# Side-chain swaps in an antibody against biotin carboxyl carrier protein

We began with an antibody Fv seated against the strands and loops of a bacterial target, the biotin carboxyl carrier protein of acetyl-CoA carboxylase. Every structure here was modelled, so take each effect on binding as a prediction, not a measurement.

Target: MADLDRIRELLKSLENSSVEEMELEAEGLKLKVKFRRGSSPSLQVSQPQEVKEEKTEEGEEKNYYVVESPMVGTFYRAPSPGAEPFVKEGDFVEKGQVLCIIEALKVMNEIESEVSGIVRKILVENGQPVEYGQPLFYIEPK

Starting design: VH: QVQLVQSGAEVKKPGASVKVSCKAFGYTFLEYLMHWVRQAPGQGLEWVGWINPFRGRTNYAQKFQGRVTMTRDTSISTAYMELSRLRSDDTAVYYCARLGSGTLGFGIWGQGTMVTVSS VL: DIQMTQSPSSVSASVGDRVTIACRASESIDDYLNWYQQRPGKAPQLLIYAASTLQSGVPSRFSGSGSGTDFTLTINSLQPEDFATYYCQQFKGPTRTFGGGTKLEIK

Modelled complex:
Amino acid sequence: MADLDRIRELLKSLENSSVEEMELEAEGLKLKVKFRRGSSPSLQVSQPQEVKEEKTEEGEEKNYYVVESPMVGTFYRAPSPGAEPFVKEGDFVEKGQVLCIIEALKVMNEIESEVSGIVRKILVENGQPVEYGQPLFYIEPK
Amino acid sequence: QVQLVQSGAEVKKPGASVKVSCKAFGYTFLEYLMHWVRQAPGQGLEWVGWINPFRGRTNYAQKFQGRVTMTRDTSISTAYMELSRLRSDDTAVYYCARLGSGTLGFGIWGQGTMVTVSS
Amino acid sequence: DIQMTQSPSSVSASVGDRVTIACRASESIDDYLNWYQQRPGKAPQLLIYAASTLQSGVPSRFSGSGSGTDFTLTINSLQPEDFATYYCQQFKGPTRTFGGGTKLEIK
Repeated sequence: MADLDRIRELLKSLENSSVEEMELEAEGLKLKVKFRRGSSPSLQVSQPQEVKEEKTEEGEEKNYYVVESPMVGTFYRAPSPGAEPFVKEGDFVEKGQVLCIIEALKVMNEIESEVSGIVRKILVENGQPVEYGQPLFYIEPK
Repeated sequence: QVQLVQSGAEVKKPGASVKVSCKAFGYTFLEYLMHWVRQAPGQGLEWVGWINPFRGRTNYAQKFQGRVTMTRDTSISTAYMELSRLRSDDTAVYYCARLGSGTLGFGIWGQGTMVTVSS
Repeated sequence: DIQMTQSPSSVSASVGDRVTIACRASESIDDYLNWYQQRPGKAPQLLIYAASTLQSGVPSRFSGSGSGTDFTLTINSLQPEDFATYYCQQFKGPTRTFGGGTKLEIK
């Protein structure tokens, strides 16, 4: 039952608030408690949904270069099935380094980094369809 | 559970501005574009544009360029669409929408916000 | 912008009928087309994406076909809940464009 984190999140959806406090999602973890009753305000119930997304500091957001898809297509992390990905989170990349492929109608379009820096997040999964303008990578310029 | 919850109905006079909000729940707000779509009463759907919540980059349909401004507040996972110099033909329900996971279609919609522009 | 033309603008049909709805793009959009269903007073719902892929939970009586400029949504054996308005949408370019809609009414 490896999927329990997600399931726990779903279960928490019932604790709205009367119920004010809440709990967490299940994508790989996390949780909170609920509080309606003095000593054990348990009702992990509220609809938090904001759990771990700490995106707060504006400055940090402005430090990342965002690689966006220039076209509709399918995102691939590697040059062929079974090959190593072009990049992984935490990797340093140089300007001009290939980050991924967007395949559109039999054409493989290599997407290169426009900056040198550290790949902080890869926002899409291998084989995922992407739209024009869709963010693909966050890169911290170095 | 992914959900988009919009602000309530608005009534405005011609020439005014309106700002509709869309609060995101159940997913990482910064990872998806937020699209806006409107529908005048009895009419079809019309795409307004999108915002990338991470840095606020936008892309607007040409019809709205110069009158629409999309913004967001990442600290509360909320996107905004402001339409200025309102005319009576801006009367519509305004929806926010996001791609459904693994698709290129709008699988997630807000409940809609009615904006009425009348003299 | 890529223009999308839907036809017919409305159709009356009975439960059990087969209905087809057409959508034409002003230029090739490959298979980058979605179909939405909208019931009165509700937000649209994604029905089909990438021309022919059914969204999760959509009954198999719905199907989409076409590529390039001409696309078709087919509903086999209409059910009472299928009476709604249907929209196509292209997503090939930097903008998205909806067709004008097809209202499906019960006869």

Antibody residues carry HC or LC, for heavy or light chain, and are numbered sequentially along each chain. Unprefixed residues are the target's.

The target's E131 lay among HC L33, HC L99 and HC L104, with a hydrogen bond to HC H35 and a salt bridge to LC R96. The second heavy-chain loop covered V66 and E68, while the light chain rested on V72, L105 and Y132. Each candidate was built from the best design so far, the parent sequence, and compared with it.

## LC G93V

LC G93, in CDR-L3, only grazed Y132. With valine there, the complex was predicted to hold less tightly than with the parent sequence. No reliable pose emerged, so we could only suspect that the loop needed glycine's small size or flexibility.

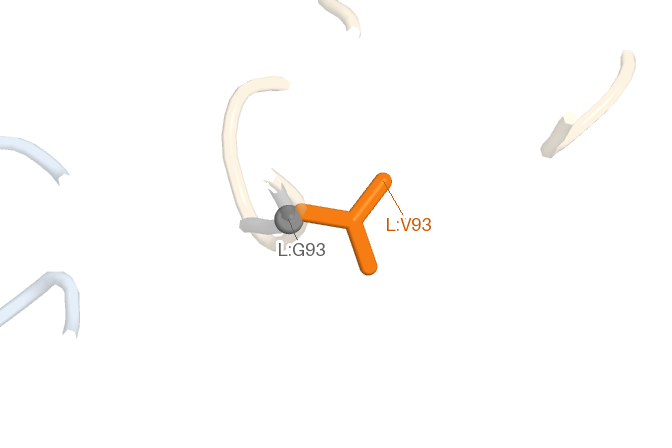
LC G93V laid onto the earlier pose, with the old residue gray and the new orange; target residues, blue in close-ups, were too distant to draw. Each close-up shows one of several predicted models, with close polar atoms joined by dashes; a bond that most other predictions lack is treated as absent in the text.

## HC L104I

HC L104, in CDR-H3, lay against P129, V130 and E131. In the model, the isoleucine candidate looked like neither a better nor a worse binder than the parent sequence. It kept all three partners and reached V72 in a shifted pose, suggesting that either isomer suited this patch. Leucine stayed.

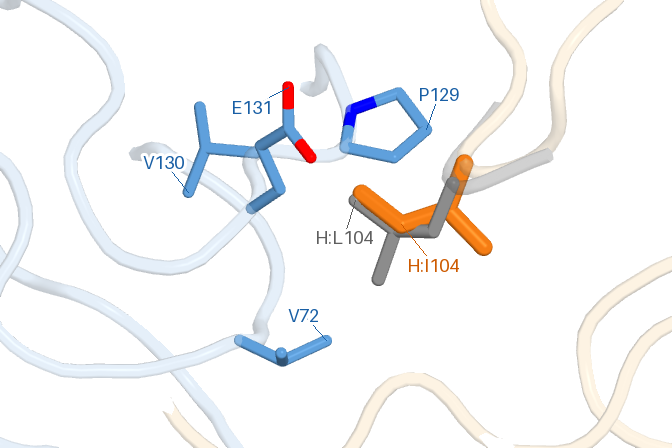
HC L104I with V72, P129, V130 and E131, the old binder laid onto the new pose.

## LC F91Y

LC F91, in CDR-L3, rested on V72. Compared with the parent sequence, the binder carrying tyrosine showed a predicted gain in affinity, and the swap was carried forward. The ring still met V72, while the pose moved and HC L33 lost Q134. The added hydroxyl had no evident target partner, so the contacts left the gain unexplained.

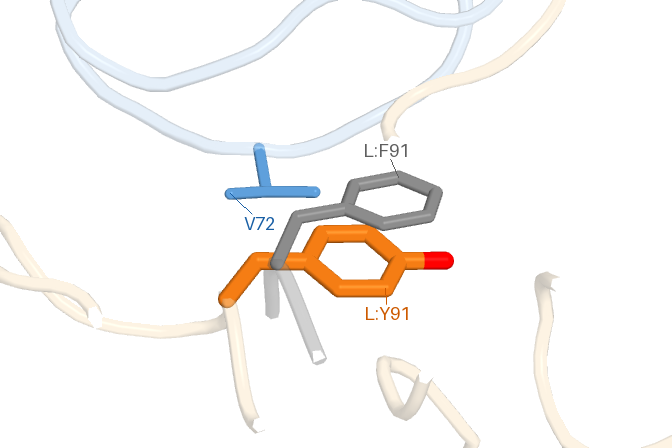
LC F91Y beside V72.

## HC E31D

HC E31, in CDR-H1, had originally paired with K121, but in the current parent sequence it just leaned on L123. Computed affinity after the swap to aspartate stood far above that of the parent sequence, and this candidate took over. HC D31 kept L123, formed a salt bridge with K121 and hydrogen-bonded to Y138. The shorter side chain probably placed the same charge where both polar partners could reach it.

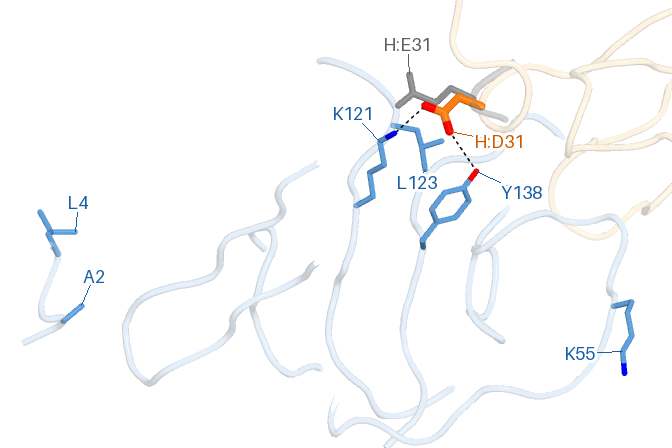
HC E31D with nearby target residues, including K121, L123 and Y138.

## HC N52F

HC N52, in CDR-H2, brushed V66, E68 and P135. The phenylalanine candidate was predicted to bind far less tightly than the parent sequence. It gave no trustworthy pose, though a plausible reading is that the ring had too little room.

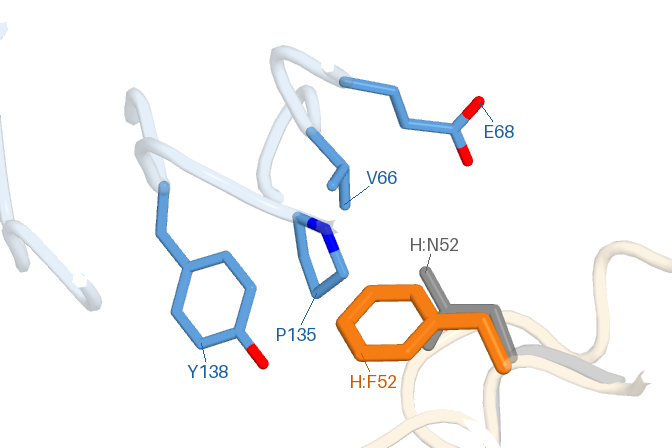
HC N52F laid onto the earlier pose, with V66, E68, P135 and Y138.

## LC Y91F and LC G93L

Here two CDR-L3 residues changed: LC Y91, which touched V72, and LC G93, which skimmed Y132. The modelled candidate looked like a far worse binder than the parent sequence. LC F91 kept V72, LC L93 found no lasting partner, and HC L33 picked up G133 as the pose shifted. Each position had preferred the parent's residue in a single swap, so both changes may have contributed.

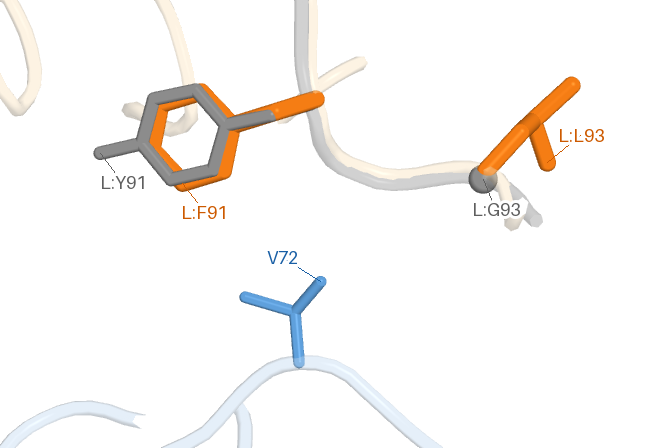
LC Y91F and LC G93L with V72, the old binder laid onto the new pose.

## HC L30T and HC N52V

HC L30, in CDR-H1, hydrogen-bonded to Y138 through its backbone, and HC N52 lightly touched V66, E68 and P135. Against the parent sequence, the binder with both swaps showed a large predicted loss of affinity. HC T30 kept the backbone bond, and HC V52 pressed on E68. In the altered pose, HC R57 lost its packing against E68, and HC L33 traded E131 for G133. A nonpolar group beside an acid may have been costly, but neither swap was tested alone.

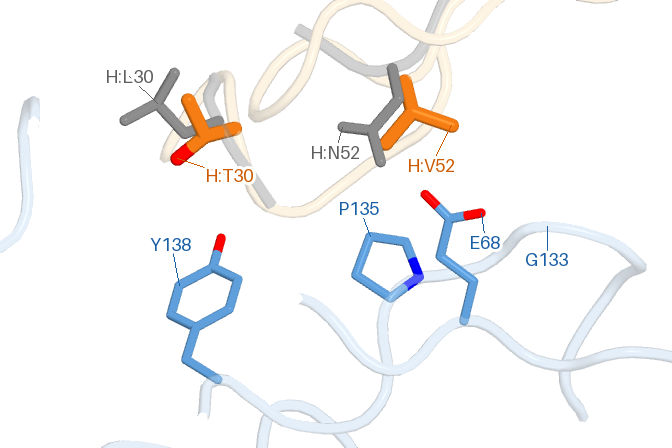
HC L30T and HC N52V with E68, G133, P135 and Y138, the old binder laid onto the new pose.

## HC N52I

This candidate changed only HC N52, with its faint contacts to V66, E68 and P135. Predicted affinity with isoleucine stood far below that of the parent sequence. HC I52 settled against G133 and P135, the pose moved, and HC W50 lost G133. Every replacement tried here was hydrophobic, which suggests that the site needed a small polar residue.

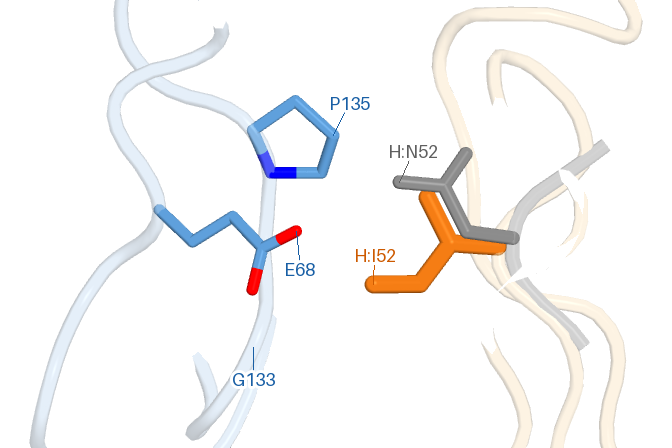
HC N52I with E68, G133 and P135, the old binder laid onto the new pose.

## HC R55S and HC L104G

HC R55, in CDR-H2, lay against N63 at this stage, and HC L104 covered P129, V130 and E131. With serine and glycine in their places, the modelled complex held far less tightly than with the parent sequence. There was no dependable pose to inspect. Losing leucine's hydrophobic surface was a possible cause, but we could not separate the two swaps.

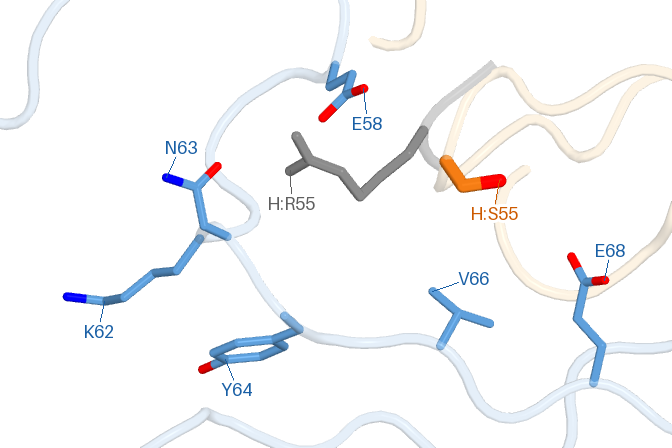
HC R55S laid onto the earlier pose, with target residues including N63, Y64, V66 and E68.

## HC F54K and LC D30F

HC F54, in CDR-H2, contacted E61, Y64, V66 and Y138, while LC D30, in CDR-L1, touched L105. The candidate with both swaps looked like a better binder than the parent sequence in the prediction, and both were kept. In a shifted pose, HC K54 retained all but E61, and LC F30 sat on L105. Lysine may have suited the acidic surroundings, and phenylalanine the nonpolar leucine, but the credit belonged to the pair.

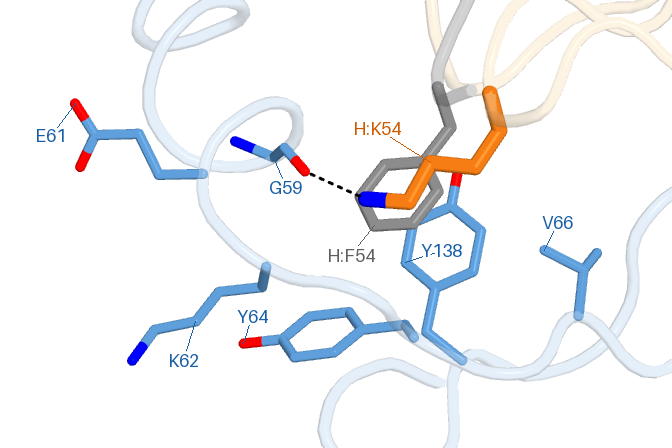
HC F54K with target residues including E61, Y64, V66 and Y138.

## LC F30I

Next, LC F30, resting on L105, became isoleucine. Relative to the parent sequence, this binder showed essentially no change in computed affinity. LC I30 still met L105 despite a shift in pose, so an aromatic ring seemed unnecessary. Phenylalanine remained.

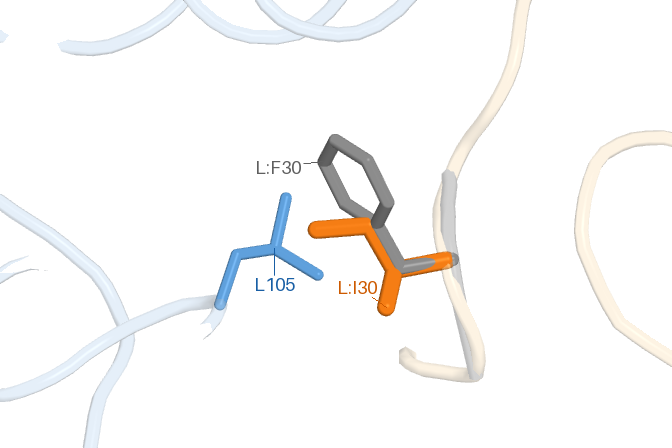
LC F30I with L105, the old binder laid onto the new pose.

## HC R55N

HC R55 now hydrogen-bonded to the backbone of Y64 and lay against V66. Expected affinity after the swap to asparagine stood about level with that of the parent sequence. The pose shifted, and HC N55 kept only V66, suggesting that neither the hydrogen bond nor the positive charge was essential. Arginine stayed.

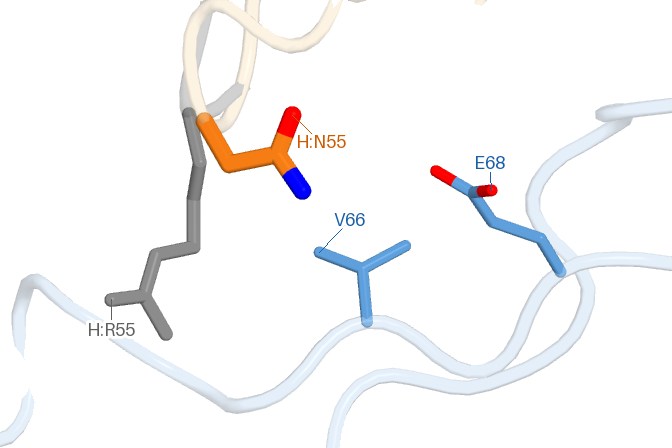
HC R55N with V66 and E68, the old binder laid onto the new pose.

## HC R55E

The same HC R55, touching Y64 and V66, then became glutamate. This complex was predicted to hold less tightly than that of the parent sequence. HC E55 touched V66 and hydrogen-bonded to its backbone, but the new pose put it close to E68. Repulsion between the acids would explain why glutamate cost something when neutral asparagine did not.

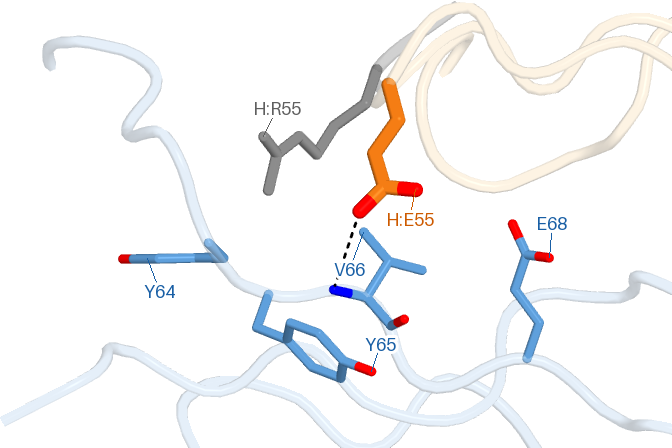
HC R55E with Y64, Y65, V66 and E68, the old binder laid onto the new pose.

## HC Y32W and HC L104Y

HC Y32, in CDR-H1, scarcely reached V51, while HC L104 lay on P129, V130 and E131. With both enlarged, the modelled candidate looked like a far worse binder than the parent sequence. HC W32 had no stable contact. HC Y104 kept P129 but left V130 and E131 for V72 and G73, hydrogen-bonding to T74 and the G73 backbone. As the pose moved, HC L33 gained G133 and HC N52 bonded to E68. These additions perhaps failed to replace leucine's fit, although the tryptophan could also have been responsible.

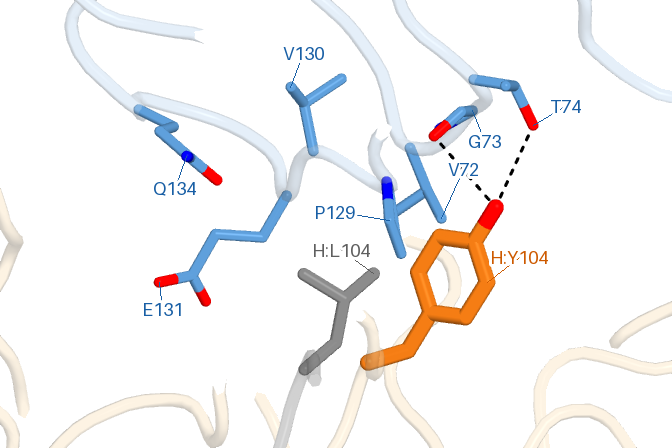
HC L104Y with target residues including V72, G73, T74, P129, V130 and E131.

## LC F91Y, HC E31D, HC F54K and LC D30F together

The best design carried these four swaps. It had a confidently modelled interface and was predicted to bind far better than the starting design.

Final design: VH: QVQLVQSGAEVKKPGASVKVSCKAFGYTFLDYLMHWVRQAPGQGLEWVGWINPKRGRTNYAQKFQGRVTMTRDTSISTAYMELSRLRSDDTAVYYCARLGSGTLGFGIWGQGTMVTVSS VL: DIQMTQSPSSVSASVGDRVTIACRASESIFDYLNWYQQRPGKAPQLLIYAASTLQSGVPSRFSGSGSGTDFTLTINSLQPEDFATYYCQQYKGPTRTFGGGTKLEIK

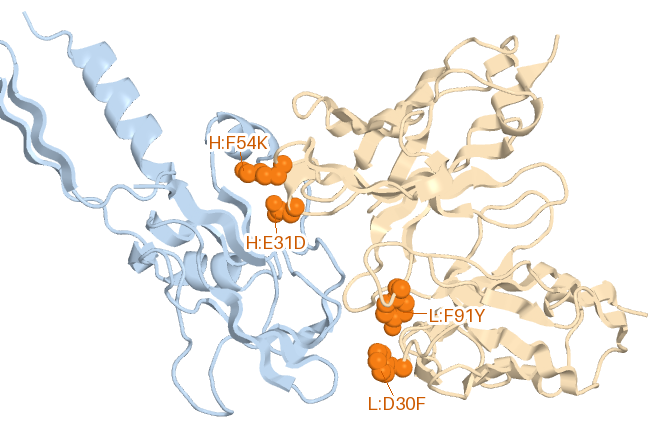
The whole final complex, target pale blue and binder pale orange, with side chains that differ from the start as orange spheres.

So what did this target want? The predictions favored designs that kept E131 paired with HC H35 and LC R96 amid leucines, E68 bridged to HC R57, and Y132 against HC W50 and LC P94, although those pairings were never tested by swaps. They favored a short acid at HC 31 for K121 and Y138, tyrosine at LC 91 over V72, and leucine or isoleucine at HC 104 along P129 to E131. Lysine at HC 54 did well in combination with a hydrophobic LC 30 against L105.

They disfavored hydrophobic replacements for HC N52, bulk in place of LC G93, and an acid at HC 55 near E68. Glycine and tyrosine at HC 104 also fared poorly, though only paired swaps tested them. Even residues that hardly touched the target could be hard to replace.